User: An isoleucine on one target helix sits in a cluster of hydrophobic binder side chains. What else makes up this site? The target is NADH-quinone oxidoreductase subunit E from Acetobacteraceae, and the design is an 87-residue minibinder.

Target: MSTAELTAQGAELPPDLVQTFIDMAHHEHHARGASIEALRLVQERFGWISDAHLAHTARILGMSQADLDGIATYFNLLFRKPVGKKVIMLCDSVSCYIMGQEQTRERLCKKLGVKVGETTPDGEFTLLPIVCLGHCDHAPAMLIGKDLYGPVRPEDIDAIIDEAREKTQ

Starting binder: MDEELLRKAEKYYKRQKRLYKEAIEEEEPEEVLRVLKHHYYTSKLLLDVVRNNFGFSEEKIEWLVNKHAKELAGMDRFDYLFDKANR

Predicted complex (target, then binder):
């Protein structure tokens, strides 16, 4: 079964989100002011932002799809592809690299059985890079969902991931 | 150690230290201060690596210096584009 078969494809936005976005567009003099929050709400509801969601949001906000897509792809925390149940964001900054990010990344990839940018076969985790977590004095840093970790050493990985699998699962 | 890499790392550190100090004095918004603090800390750490090596190969140190240059060039753009997207 493909990942695409497990995700909602081609669905229009539900009526409550449509009304919310209409109200946001009416309140804002500039459609761009509403765009990031609208995309965040789509992602909160569906886990990621599909082409159909993007197109519908752009119509409501009076934006081109290209402009809205540019906003969606610029922000690391907005997902334009399906992701696992928990997203791991691993800091990719120079400070994290100096403090051992590569070794932590290697252990993390081994533990999960994936490369950066991939989703585990069981659909539990997606591993993504992030350019800055604002946590440089605790490098190497990473997020799992909303939980911030730092410093994360290779020897910490097994315990962190095992615990994350057990949370709310 | 490559004298040009040392010169670049020193240049980045001095510039980021100045920018952070000026941002504090000018009472810039907290999100600006947070990013500049990150760049200052990272530039300082990088300079320590260039000076002391800490077991990194010369190729790796060069890679880190070049990566930092790209990060510094993109940081203002990241925050700037985010603000533009919200206007």
């Amino acid at each position: 079964m493909s990942t695409a078969e497990l995700t909602a494809q081609g669905a229009e936005l539900p009526p409550d989100l449509v009304q919310t976005f209409i109200d946001m567009a009416h309140h804002e003099h500039h459609a761009r002011g509403a765009s990031i929050e609208a995309l965040r709400l789509v992602q909160e509801r569906f886990g990621w932002i599909s082409d159909a969601h993007l197109a519908h949001t752009a119509r409501i906000l009076g934006m081109s799809q290209a402009d809205l897509d540019g906003i969606a792809t610029y922000f690391n925390l907005l997902f334009r592809k399906p992701v696992g149940k928990k997203v791991i964001m691993l800091c990719d900054s120079v400070s994290c690299y100096i403090m051992g990010q590569e070794q932590t990344r290697e252990r993390l990839c081994k533990k999960l059985g994936v490369k950066v940018g991939e989703t585990t076969p069981d659909g539990e985790f997606t591993l993504l890079p992030i350019v800055c977590l604002g946590h440089c004095d605790h490098a190497p840093a990473m997020l799992i969902g909303k939980d911030l970790y730092g410093p994360v050493r290779p020897e910490d990985i097994d315990a962190i991931i095992d615990e994350a699998r057990e949370k709310t699962q | 150690m490559d004298e040009e890499l040392l010169r670049k790392a020193e240049k980045y550190y001095k510039r980021q230290k100045r920018l952070y100090k000026e941002a504090i004095e000018e009472e810039e918004p907290e999100e600006v201060l947070r990013v500049l603090k990150h760049h200052y800390y990272t530039s300082k750490l990088l300079l320590d690596v260039v000076r002391n090596n800490f077991g990194f190969s010369e190729e790796k140190i060069e890679w880190l210096v070049n990566k930092h240059a790209k990060e510094l060039a993109g940081m203002d753009r990241f925050d700037y584009l985010f603000d533009k997207a919200n206007r």

Reply: That is target I98, surrounded by binder L45, V49, F56 and L64. Nearby, binder K60 and K67 form salt bridges with target E102 and D92, while binder E71 hydrogen-bonds to the backbone of target V94. Farther along, the binder reaches target Y74 and I36. All structures and binding effects here are computed and would need experiments to confirm them.

User: Take the best design so far as the parent each time. Judge L45V/F56Y: does binding drop?

Reply: Yes, predicted binding drops. Binder L45, on helix 2, lies against target S95, I98 and M99, and binder F56 reaches target I98 from a loop. Both replacements only graze that isoleucine. The binder shifts, gaining a salt bridge to target R32 but losing the one to E102. Poorer hydrophobic coverage is a plausible cause.

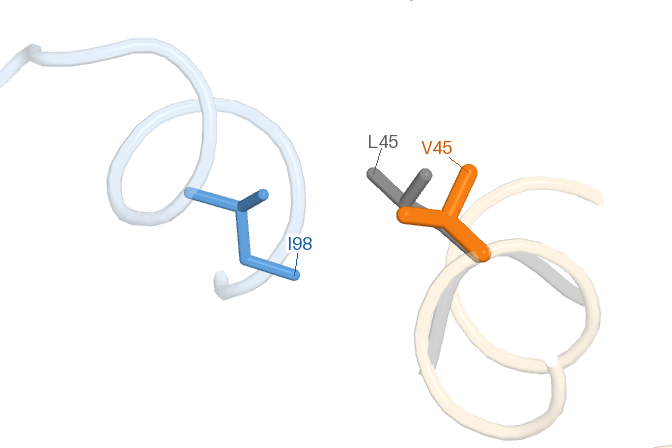
L45V beside target I98, with the old binder laid onto the new pose, the old side chain gray, the new one orange and target residues blue. Dashes in these pictures mark polar contacts in a single prediction; the text counts only contacts that most of the models share.

User: Does T42D/K60T/W63R compromise recognition of the target?

Reply: Yes, recognition is predicted to suffer. Binder D42 adds hydrogen bonds to target S95, but on binder helix 3, T60 loses the salt bridge to target E102 and R63 only brushes target Y97, where tryptophan packs. The pose also moves, costing binder E71 its hydrogen bond. The losses seem to outweigh the gains.

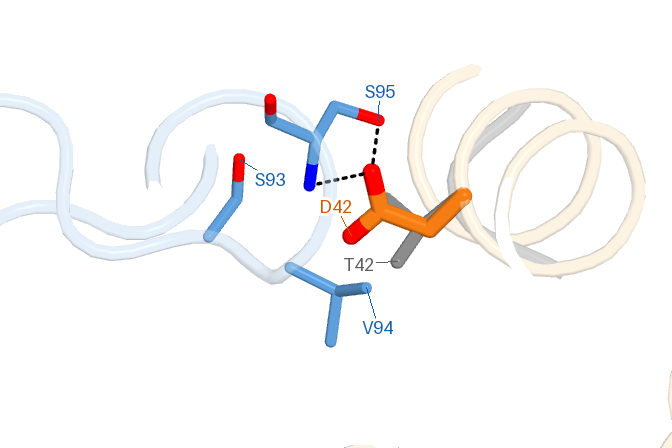
T42D with target S93, V94 and S95, the old binder superimposed on the new pose.

User: Does L45A/N86A bind more tightly or more loosely than the parent?

Reply: More loosely, by prediction, and its placement is uncertain. In the parent, binder N86 has no lasting contact, so suspicion falls on L45A: alanine is probably too short to cover target S95, I98 and M99.

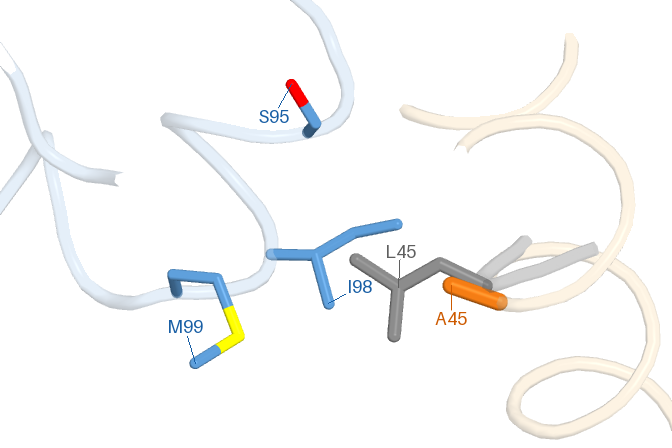
L45A with target S95, I98 and M99, the variant laid onto the parent's pose.

User: Judge W63M/N86S/R87T: does binding fall?

Reply: Yes, computed binding falls steeply, and no reliable pose emerges. Binder N86 and R87 make no steady contact in the parent, whereas W63 rests on target Y97. Losing that broad aromatic face may matter, though this variant does not isolate it.

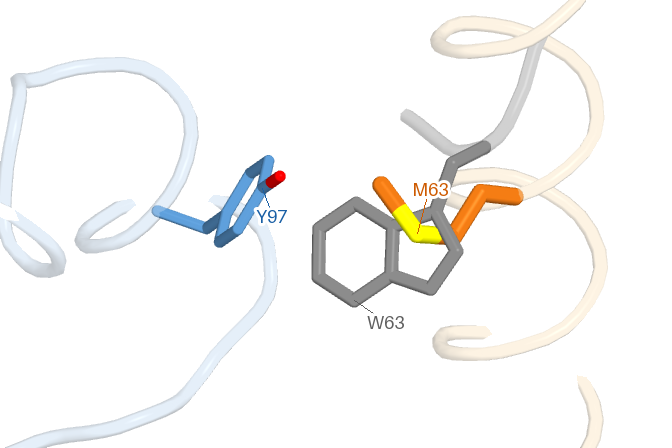
W63M beside target Y97.

User: Does R34M/F54G/K60R compromise recognition?

Reply: No, predicted recognition improves, and this variant becomes the parent. Binder M34 settles against target G134, which the arginine only skims. Binder R60 keeps the salt bridge to target E102, and position 54 has no stable contact before or after. The pose shifts, bringing binder E28, P29 and E31 to target R32, G33 and I36. The wider footprint may help, but no single mutation can take the credit.

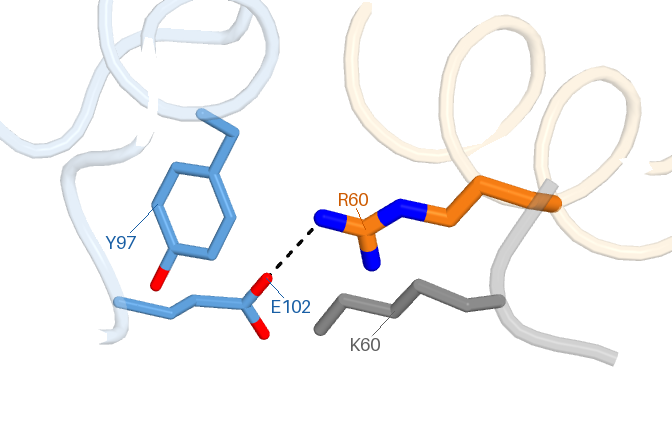
K60R with target Y97 and E102.

User: Is binding tighter or looser with L33I/D83E?

Reply: Neither; it is expected to bind about as well, so the parent stays. Binder position 33 remains out of steady contact. At binder position 83, glutamate preserves aspartate's salt bridge to target R32, and its extra packing there brings no clear benefit.

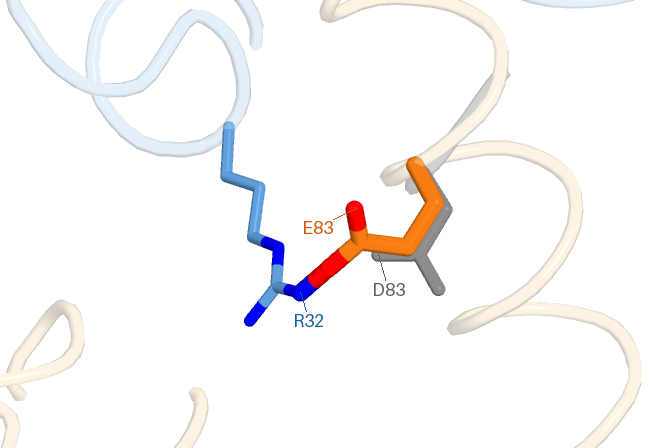
D83E beside target R32.

User: Judge L45G/E71D: does binding drop?

Reply: Yes, it is predicted to drop sharply, with no dependable placement. Glycine removes the binder side chain covering target S95 and I98 and may destabilize helix 2. Aspartate keeps the charge of binder E71 but may be too short to reach the backbone of target V94.

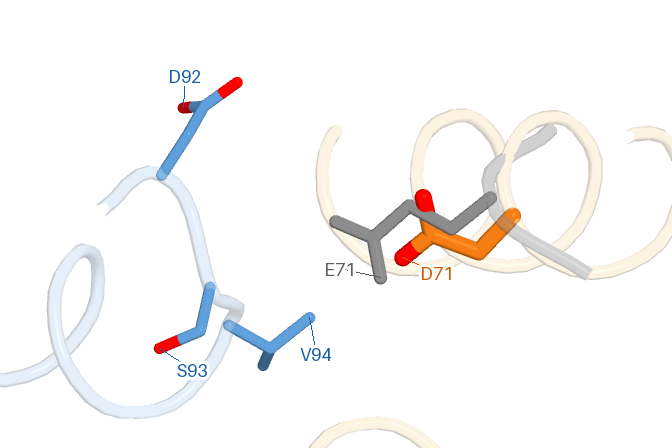
E71D with target D92, S93 and V94.

User: Does R60N/D83W impair recognition?

Reply: Yes, modelled recognition is impaired. Binder N60 loses the salt bridge to target E102, and binder W83 trades the one to target R32 for packing against target R40, L77 and L78. The pose shifts, and the contacts recently gained by binder E28, P29 and E31 disappear. The new packing apparently fails to compensate.

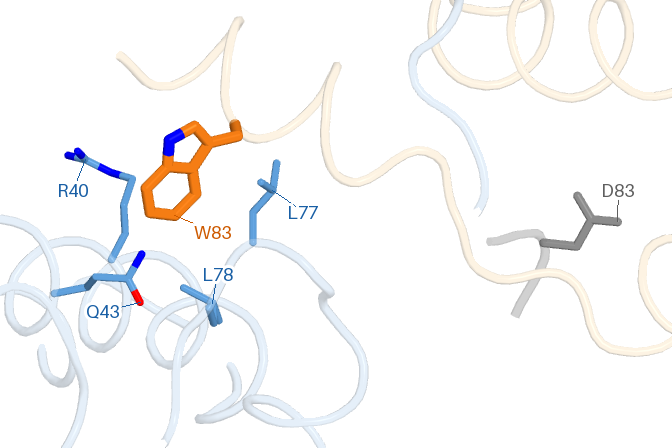
D83W with target R40, Q43, L77 and L78, the old binder overlaid on the new pose.

User: Does G74A/D79L bind more tightly or more loosely?

Reply: More tightly, by prediction, and both mutations are carried forward. Binder A74 rests against target Y74, which glycine hardly reaches. Binder position 79 has no steady contact either way, while binder L81 now meets target I71, and binder E31 no longer sits close to the like-charged target E37. Alanine and leucine both favor helices, so the pair may also steady helix 3.

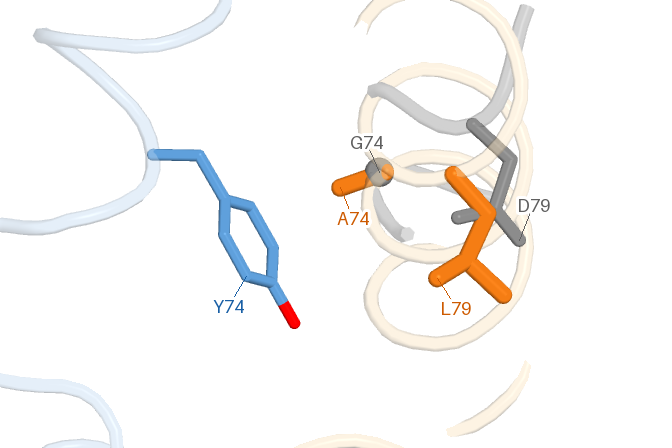
G74A/D79L with target Y74.

User: Judge H39S/K67R/E71T: does binding decline?

Reply: Yes, computed binding declines. Binder R67 retains lysine's contacts with target D92, V94 and Y97. However, binder S39 loses histidine's hydrogen bond to target Y74, and binder T71 lets go of target S93 and V94. These shorter side chains are the likelier causes.

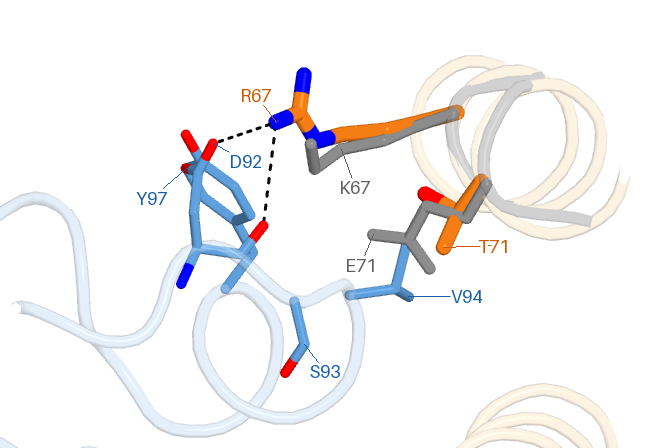
K67R/E71T with target D92, S93, V94 and Y97.

User: Does Y41I/E71N/A74Y compromise recognition?

Reply: Yes, severely, in the prediction. Binder I41 keeps target C136 but loses S95. Binder N71 only grazes target D92, S93 and V94, lacking glutamate's hydrogen bond, and binder K67 loses its bond to the backbone of target D92. The binder's new tyrosine bonds to the backbone of target T73 and touches target Y74 and V131, but the variant loses despite those contacts.

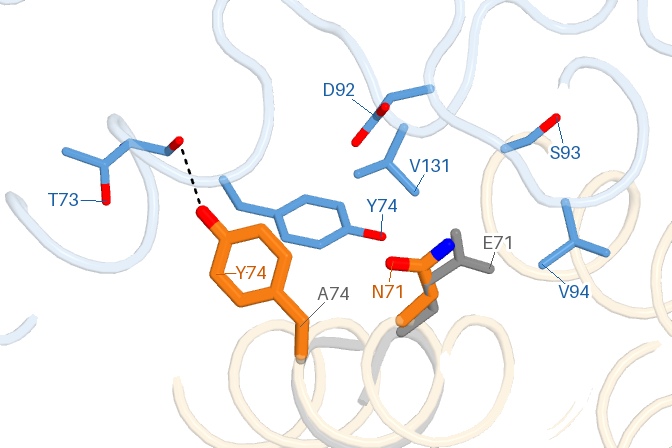
E71N/A74Y with target T73, Y74, D92, S93, V94 and V131.

User: Is L46W/L64W/F78M a tighter or looser binder than the parent?

Reply: It is predicted to be far looser, with no trustworthy pose. In the parent, binder L46 skims target V94 and I98, and binder L64 sits against target I98, so tryptophans may crowd that patch. Binder F78 nestles among target I36, I71, Y74 and F75, where flexible methionine may fit less well than a flat ring.

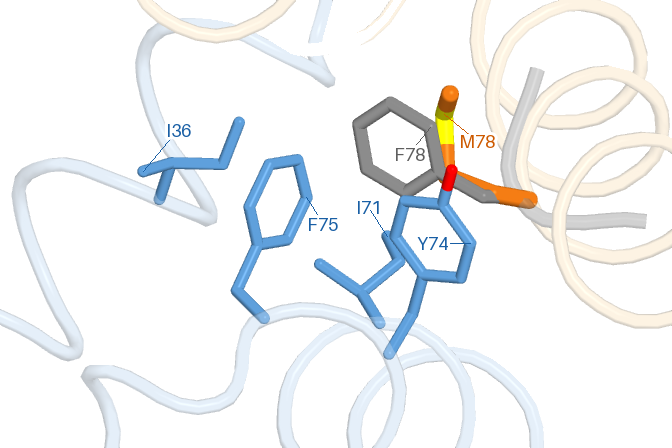
F78M with target I36, I71, Y74 and F75.

User: Judge L46F/L64F: does binding drop?

Reply: Yes, modelled binding drops greatly. Binder F64 spreads beyond target I98 to V94 and Y97, while binder F46 only brushes target I98. On binder helix 2, Y41 and T42 lose their respective contacts with target S95 and V94. The larger rings may disturb how the helices fit together, though the contacts alone do not explain so large a loss.

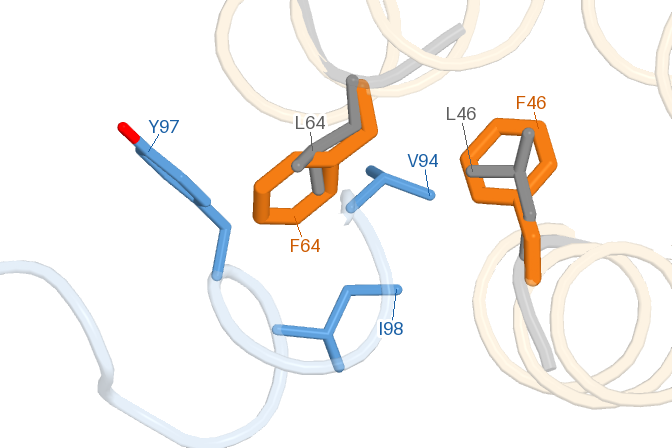
L46F/L64F with target V94, Y97 and I98.

User: Does M34R/T42S/F82Y compromise recognition?

Reply: No, predicted recognition is about the same, and the parent is kept. Binder position 34 trades target L133 for C132 and G134. Binder S42 replaces packing against target V94 and S95 with a hydrogen bond to the latter. Binder Y82 stays against target R32 and I36, exchanging contact with G33 for a bond to the R32 backbone. These trades may roughly cancel.

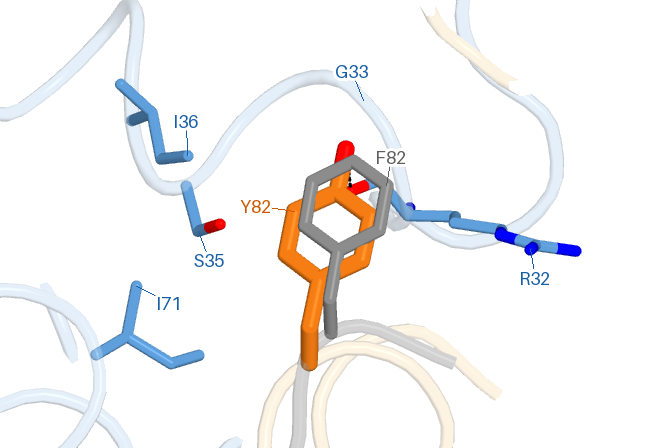
F82Y with target R32, G33, S35, I36 and I71.

User: Does E71Y/F78L/A85I bind more tightly or more loosely?

Reply: Much more loosely, by prediction. Binder Y71 hydrogen-bonds to target D92 instead of the V94 backbone, and binder K67 loses its bond to the target D92 backbone. Binder L78 keeps target I71, Y74 and F75 but misses I36. Binder I85 adds target A31 alongside M63, which seems too little to offset those losses.

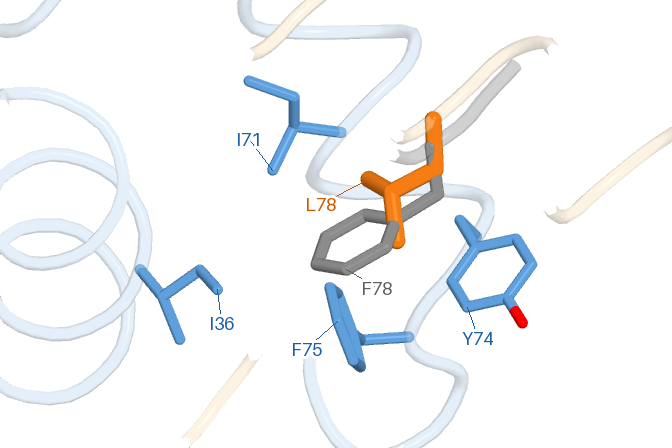
F78L with target I36, I71, Y74 and F75.

User: Which design comes out best overall?

Reply: The one carrying R34M/F54G/K60R and G74A/D79L. It is predicted to bind far better than the start, with a confidently modelled interface.

Final binder: MDEELLRKAEKYYKRQKRLYKEAIEEEEPEEVLMVLKHHYYTSKLLLDVVRNNGGFSEERIEWLVNKHAKELAAMDRFLYLFDKANR

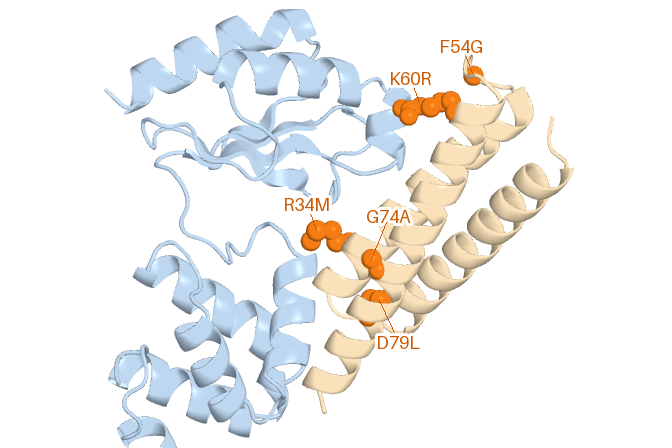
The final complex, with the target pale blue, the binder pale orange and side chains that differ from the start as orange spheres.

User: What does this target want from a binder?

Reply: The predictions favor covering both its hydrophobic patches, though grouped mutations make each position's preference an inference. Around target V94, Y97 and I98, they favor binder leucines at 45, 46 and 64 and tryptophan at 63. Around target I36, I71, Y74 and F75, they favor binder F78, with a small A74 and a hydrogen-bonding H39 against the target's tyrosine.

They also favor matched polar partners: positive side chains at binder 60 and 67 for target E102 and D92, an acid at binder 83 near target R32, and glutamate at binder 71 for the backbone of target V94. Binder positions 33, 34, 42 and 82 appear to allow some variation.

The predictions argue against shrinking binder L45, putting aromatics at both 46 and 64, removing the ring at 63 or 78, neutralizing 60, or replacing E71, even when the variant gains contacts elsewhere.